The target is an AraC effector-binding domain-containing protein from bacteria, and the chain used here may be only one domain of it.

Target sequence: MRESDVRIVRLEPMRVAYTLGFGTSPEAEAWGKLLAWAKDKGLLDNFKGHRLFGFNNPDPVPGNPNYGYEQWITVGPDAEPEGEVQVKEFDGGLYAVVRTKLSEITESWQNLAAWVSDGKYEFASNQCLEECLGFTGGVPDLETEFDLYAPIKE

Starting binder, a 93-residue minibinder: MEVSEDTKEELKAELKFRLRHALPEEELDELLDKFSEEELKEALVKLMEFAGKQSEEFFKKRGKPVPPQWGYIFKGAPSKELVEEFKRLAEKK

Every structure described here was computed, and every effect on binding is a computed interface score's estimate, not the result of an experiment.

The first design changed F to A at position 58. F58 sat on the binder's helix 3, where its ring lay against the target's A113 and A114, two small residues on a helix. The affinity of this variant, set against the starting design, was predicted to come out far behind. The model no longer settled on a dependable placement for A58, so there were no new contacts to read. A likely reason is lost nonpolar surface: a methyl group covers far less of the target's alanines than a phenyl ring does. The starting design remained the best design so far.

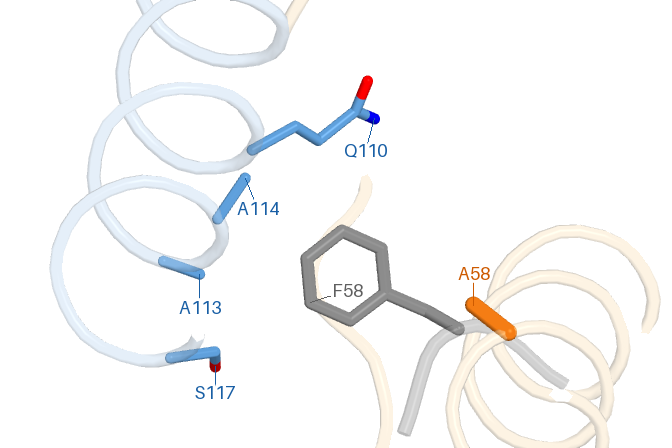
Close-up of F to A at position 58, with the old side chain in gray, the new one in orange and the target's Q110, A113, A114 and S117 in blue; the variant is laid onto the earlier design's pose. Only one of the repeated predictions is pictured each time, with dashes for its possible hydrogen bonds; the text goes by what most predictions agree on, which may be fewer bonds.

The second design carried two substitutions, F to D at position 17 and K to F at position 75. F17, on helix 1, had packed against the target's L102 and L142, both in loops. K75, in the binder's C-terminal loop, had rested on the target's P60. Consider the pair together. Relative to the best design so far, the affinity of this binder for the target was predicted to be raised. D17 held no steady contact, while F75 now lay against the target's Y67. Elsewhere, the binder's R18 gained a hydrogen bond to Y67, and the side chain of its Q69 gained one to the backbone of the target's C128. The new aromatic neighbor for Y67 may have helped, but the design did not separate the two substitutions. Both were carried forward.

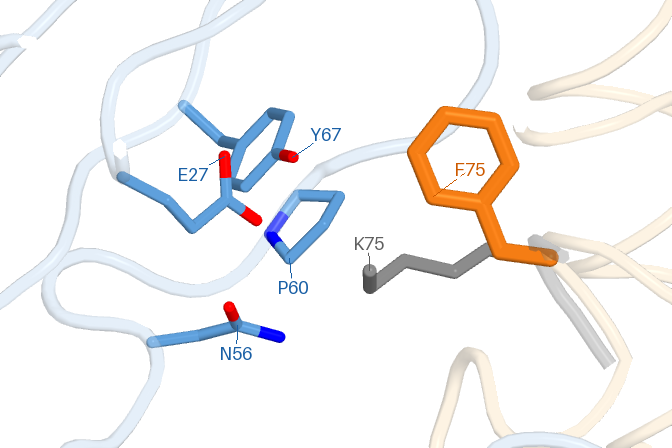
Close-up of K to F at position 75, with the target's E27, N56, P60 and Y67.

Next came D to G at position 6 with F to Y at position 74. D6, on helix 1, had hydrogen-bonded to the target's T24, and F74, in the C-terminal loop, had packed on the target's Q110. In simulations of the complex with the target, this variant was predicted to bind less favorably than the best design so far. Neither G6 nor Y74 kept a steady contact. The binder's M1 and V3 picked up new contacts with the target's G63, N64 and P65, but L11 came away from T24 and Q69 lost its hydrogen bond to C128. Glycine has no side chain with which to replace the aspartate's hydrogen bond, which may explain part of the loss; the share owed to Y74 is unknown. Neither substitution was kept.

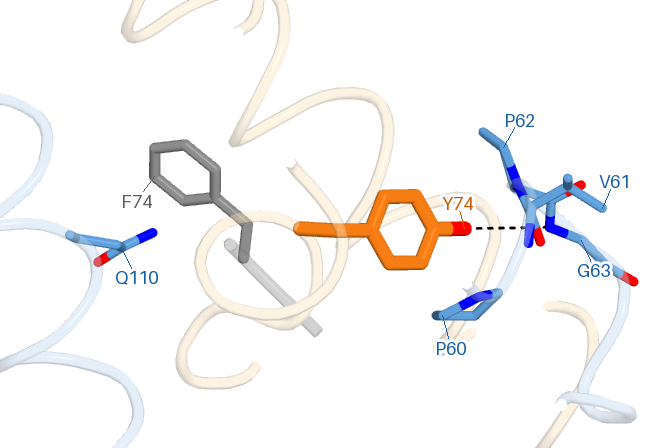
Close-up of F to Y at position 74, with the target's P60, V61, P62, G63 and Q110.

The same change at position 74, F to Y, then returned alongside E to M at position 14. E14, on helix 1, had hydrogen-bonded to the target's S25, although it also sat near the target's E27, which carries the same charge. F74 still packed on Q110. Binding-wise, the variant was predicted to be impaired. M14 now rested on T24, and Y74 stayed against Q110. The binder's L11 and L44 both lost their hold on T24. Methionine cannot make the hydrogen bond that E14 had offered S25, and that loss may have outweighed any relief from the like charges. Because the substitutions came together, the blame cannot be divided. The best design so far stood unchanged.

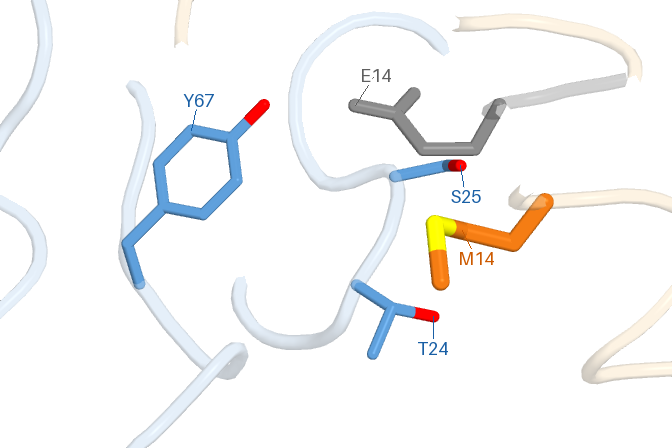
Close-up of E to M at position 14, with the target's T24, S25 and Y67.

A single substitution followed, Q to E at position 69. Q69, in the binder's loop, had packed against the target's D59 and Q127, and its side chain had hydrogen-bonded to the backbone of C128. The affinity of the variant, set against the best design so far, was predicted to come out far behind. No trustworthy position could be assigned to E69. The probable problem is charge: the substitution put a negative group where the target already has the negative D59. It was dropped.

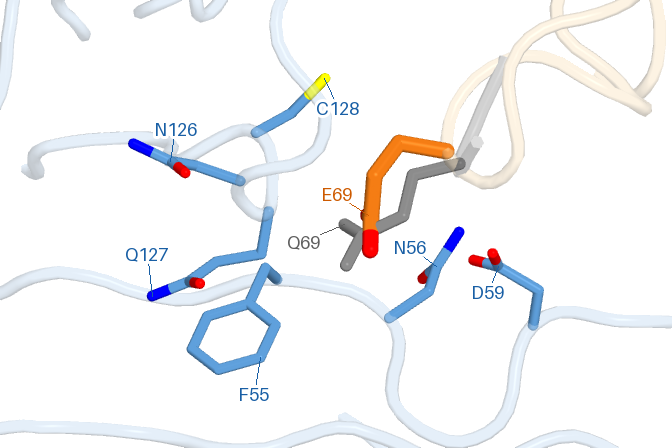
Close-up of Q to E at position 69, with the target's F55, N56, D59, N126, Q127 and C128.

Now consider L to M at position 11 together with M to F at position 48. L11, on helix 1, had packed on the target's T24; M48, on helix 3, had packed on P60. Relative to the best design so far, the affinity of this binder for the target was predicted to be neither raised nor lowered to any real extent. M11 stayed on T24, while F48 moved onto the target's N64, P65 and Y67. The binder's E14 exchanged its hydrogen bond to S25 for one to Y67, F75 reached P60, and Q69 lost its bond to the C128 backbone. Gains and losses may simply have offset each other. With no advantage to show, the pair was not carried forward.

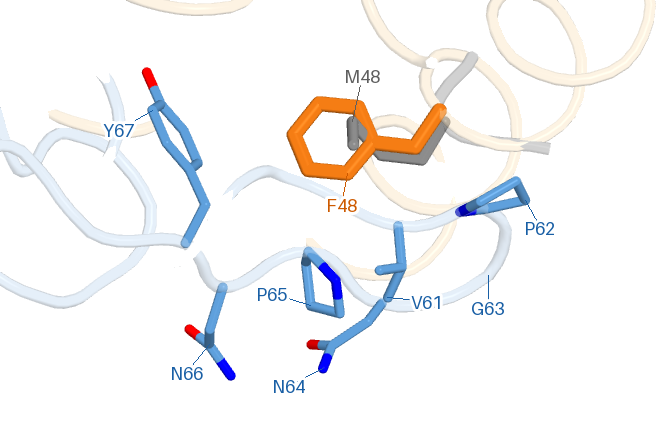
Close-up of M to F at position 48, with the target's V61, P62, G63, N64, P65, N66 and Y67.

The following design combined H to N at position 21 with W to V at position 70. H21, on helix 1, had made only slight contact with the target's S103. W70, in the loop, had filled a largely nonpolar patch formed by the target's W109, A113, F123, C128 and A150. In simulations of the complex with the target, the variant was predicted to bind far less favorably than the best design so far. Neither new residue could be placed with confidence. Valine is much smaller than tryptophan and probably left that patch poorly filled, though H21 had changed as well. Both substitutions were set aside.

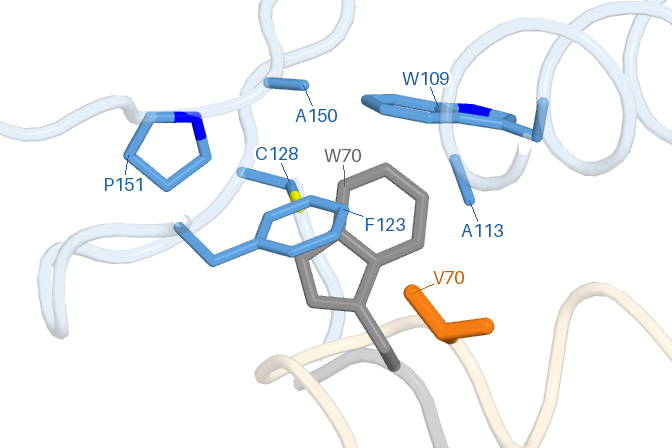
Close-up of W to V at position 70, with the target's W109, A113, F123, C128, A150 and P151.

F to W at position 59 was then tried with Q to S at position 69. F59, on helix 3, had packed on the target's F123; Q69 had the contacts with D59, Q127 and C128 already described. Binding-wise, the variant was predicted to be impaired. W59 kept F123 and added A113, but at position 69 only a hydrogen bond from the binder's own backbone to D59 remained. Serine's short side chain may be unable to replace what glutamine reached, although the larger ring at position 59 cannot be cleared of blame. The best design so far was unchanged.

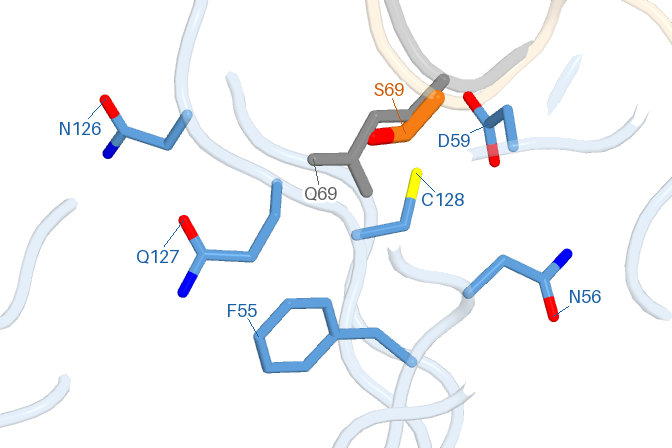
Close-up of Q to S at position 69, with the target's F55, N56, D59, N126, Q127 and C128.

Position 70 was revisited alone, with W to I. W70 still covered W109, A113, F123, C128 and A150 of the target. The affinity of the variant, set against the best design so far, was predicted to come out behind. I70 held on to F123 and C128 only, and two binder neighbors suffered: F59 left F123 and L11 left T24. Isoleucine is nonpolar, as the patch seems to require, but probably too small to span it. Tryptophan stayed.

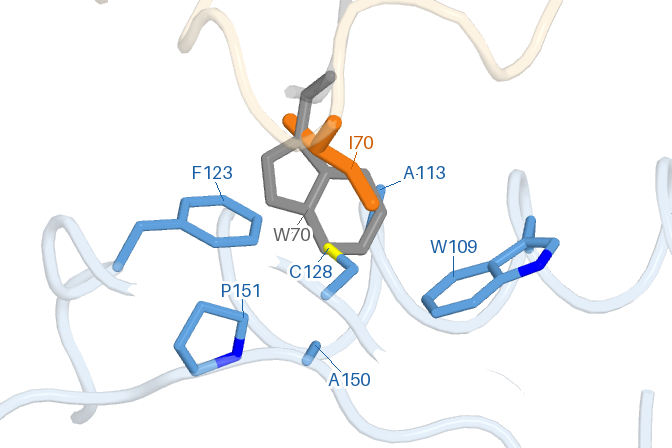
Close-up of W to I at position 70, with the target's W109, A113, F123, C128, A150 and P151.

Consider next I to V at position 73 with A to D at position 77, both near the binder's C-terminal end. I73 had packed on the target's Q110 and hydrogen-bonded to it through the binder's backbone; A77 had only grazed T106 and Q110. Relative to the best design so far, the affinity of this binder for the target was predicted to be lowered. Neither V73 nor D77 was placed reliably, so the contacts do not say which one mattered. Valine offers slightly less nonpolar surface than isoleucine, which is at most a partial explanation. Neither was kept.

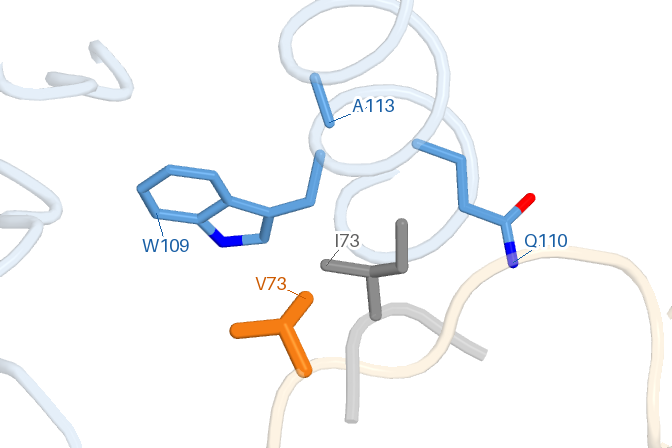
Close-up of I to V at position 73, with the target's W109, Q110 and A113.

Position 70 came up again, this time as W to M alone, with the tryptophan's contacts as before. In simulations of the complex with the target, the variant was predicted to bind more favorably than the best design so far. M70 kept W109, A113, F123 and C128 and gave up only A150. A long, flexible, nonpolar side chain can plausibly cover most of this patch, but the contacts do not show why it should surpass tryptophan. M70 was carried forward.

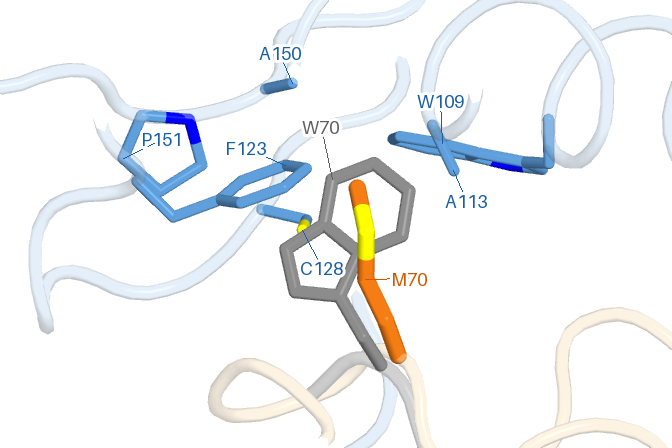
Close-up of W to M at position 70, with the target's W109, A113, F123, C128, A150 and P151.

The new methionine was itself replaced in the next design, M to V at position 70, along with L to F at position 11. L11 had packed on T24, and M70 on W109, A113, F123 and C128. Binding-wise, the variant was predicted to be badly impaired. Neither F11 nor V70 had a dependable position. Valine's smaller nonpolar surface is again a reasonable suspect, with the caveat that L11 changed too. The best design so far kept L11 and M70.

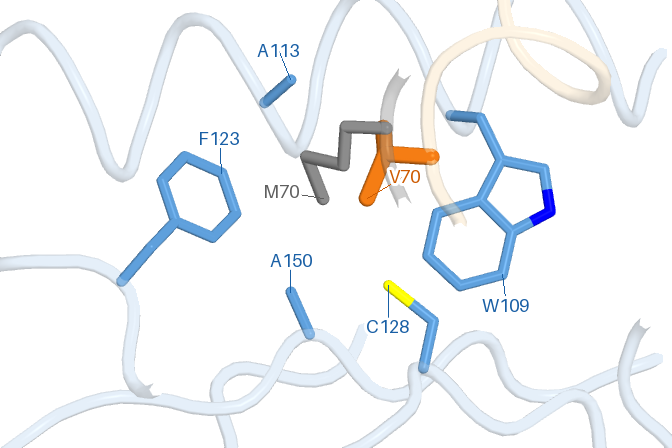
Close-up of M to V at position 70, with the target's W109, A113, F123, C128 and A150.

Q to N at position 69 was tested alone. In the best design so far, Q69 packed on the target's C128. The affinity of the variant, set against that design, was predicted to come out behind. N69 still touched C128, added Q127, and its backbone hydrogen-bonded to D59. On paper that is no poorer a set of contacts, so they do not explain the result. Q69 was retained.

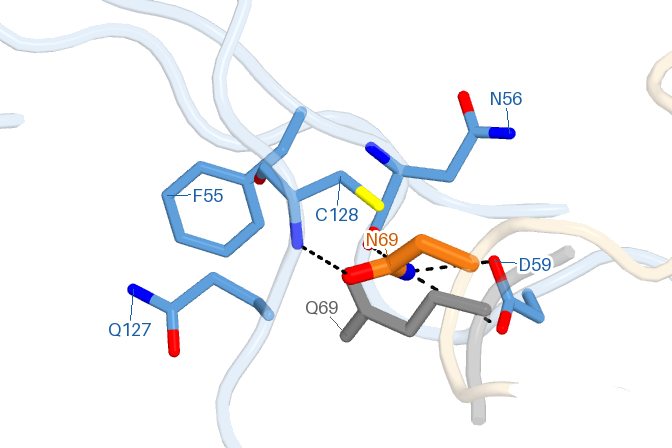
Close-up of Q to N at position 69, with the target's F55, N56, D59, Q127 and C128.

Consider D to F at position 17, which restored the starting residue, paired with K to E at position 41. D17 had no steady contact with the target, and neither did K41, on helix 3. Relative to the best design so far, the affinity of this binder for the target was predicted to be raised, and by a large margin. F17 packed on L102 and L142, while E41 made only a glancing contact with P65. The binder's R20 gained a hydrogen bond to T106 but lost one to the backbone of L102. A phenyl ring suits two leucines far better than a charged aspartate does, which probably accounts for much of the gain, though E41's share was not isolated. Both were carried forward.

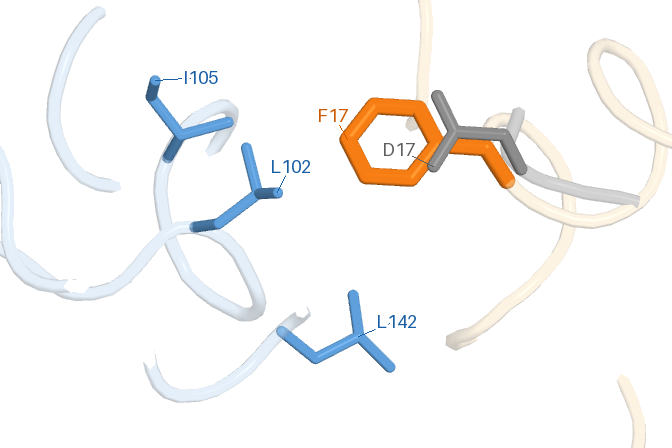
Close-up of D to F at position 17, with the target's L102, I105 and L142.

Then came L to I at position 44 and Y to K at position 72. L44, on helix 3, had packed on the target's T24 and P65; Y72, in the loop, had packed on P60. In simulations of the complex with the target, the variant was predicted to bind far less favorably than the best design so far. I44 kept P65 but lost T24, and K72 only brushed N56. Losing the aromatic ring beside P60 may have been costly, but the two substitutions cannot be told apart. Neither was kept.

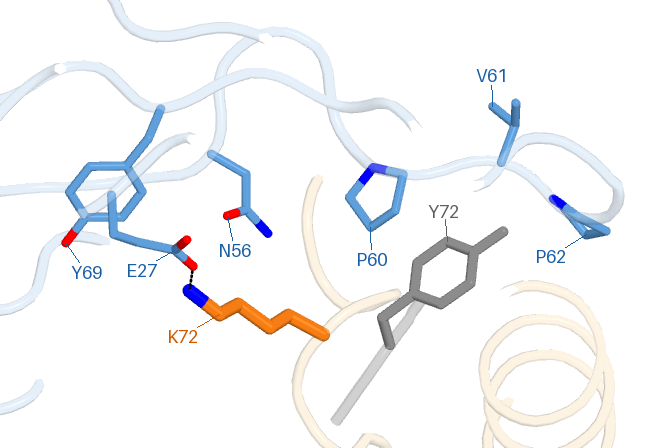
Close-up of Y to K at position 72, with the target's E27, N56, P60, V61, P62 and Y69.

The best design overall was therefore the one that joined F17 and E41 to the earlier M70 and F75. It differs from the starting binder by K to E at position 41, W to M at position 70 and K to F at position 75, and its predicted affinity is far better than the start's.

Final binder: MEVSEDTKEELKAELKFRLRHALPEEELDELLDKFSEEELEEALVKLMEFAGKQSEEFFKKRGKPVPPQMGYIFFGAPSKELVEEFKRLAEKK

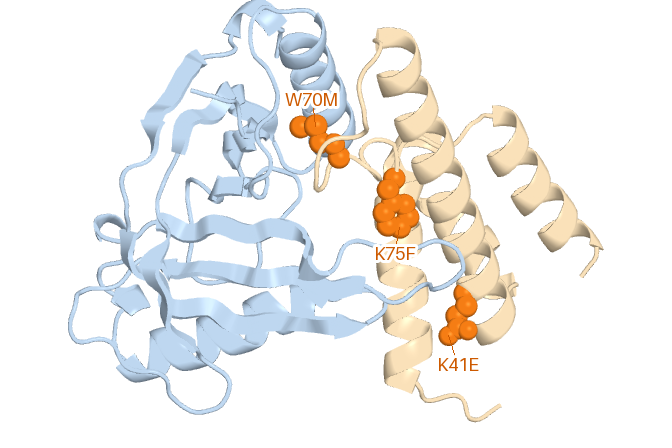
The whole final complex, with the target in pale blue, the binder in pale orange and the side chains that differ from the start as orange spheres.

What, then, does this target want from a binder? The predictions favor nonpolar side chains at the core of the interface. Position 58 needs a large one, F, against A113 and A114. Position 17 also appears to want F, against L102 and L142, although D17 was once part of an improved pair and F17 returned together with E41. Position 70 favors a long nonpolar side chain over the patch around W109 and F123: M was predicted best, W next, I worse, and V fared badly both times, always with a partner substitution. F75, beside Y67, is a promising choice, not an isolated one.

Polar positions are less forgiving than they look. At position 69, Q was favored over E and N, each tested alone, and over S, tested with another change; a negative charge near D59 is best avoided. E14 is worth keeping for its hydrogen bonds to S25 and Y67, despite the nearby E27. Keeping F74, I73, L44 and Y72 is also the safer course, though every warning there comes from paired substitutions. The binder's R18 and R62, modelled in salt bridges with the target's E27 and D118, were never varied, so their importance remains an expectation.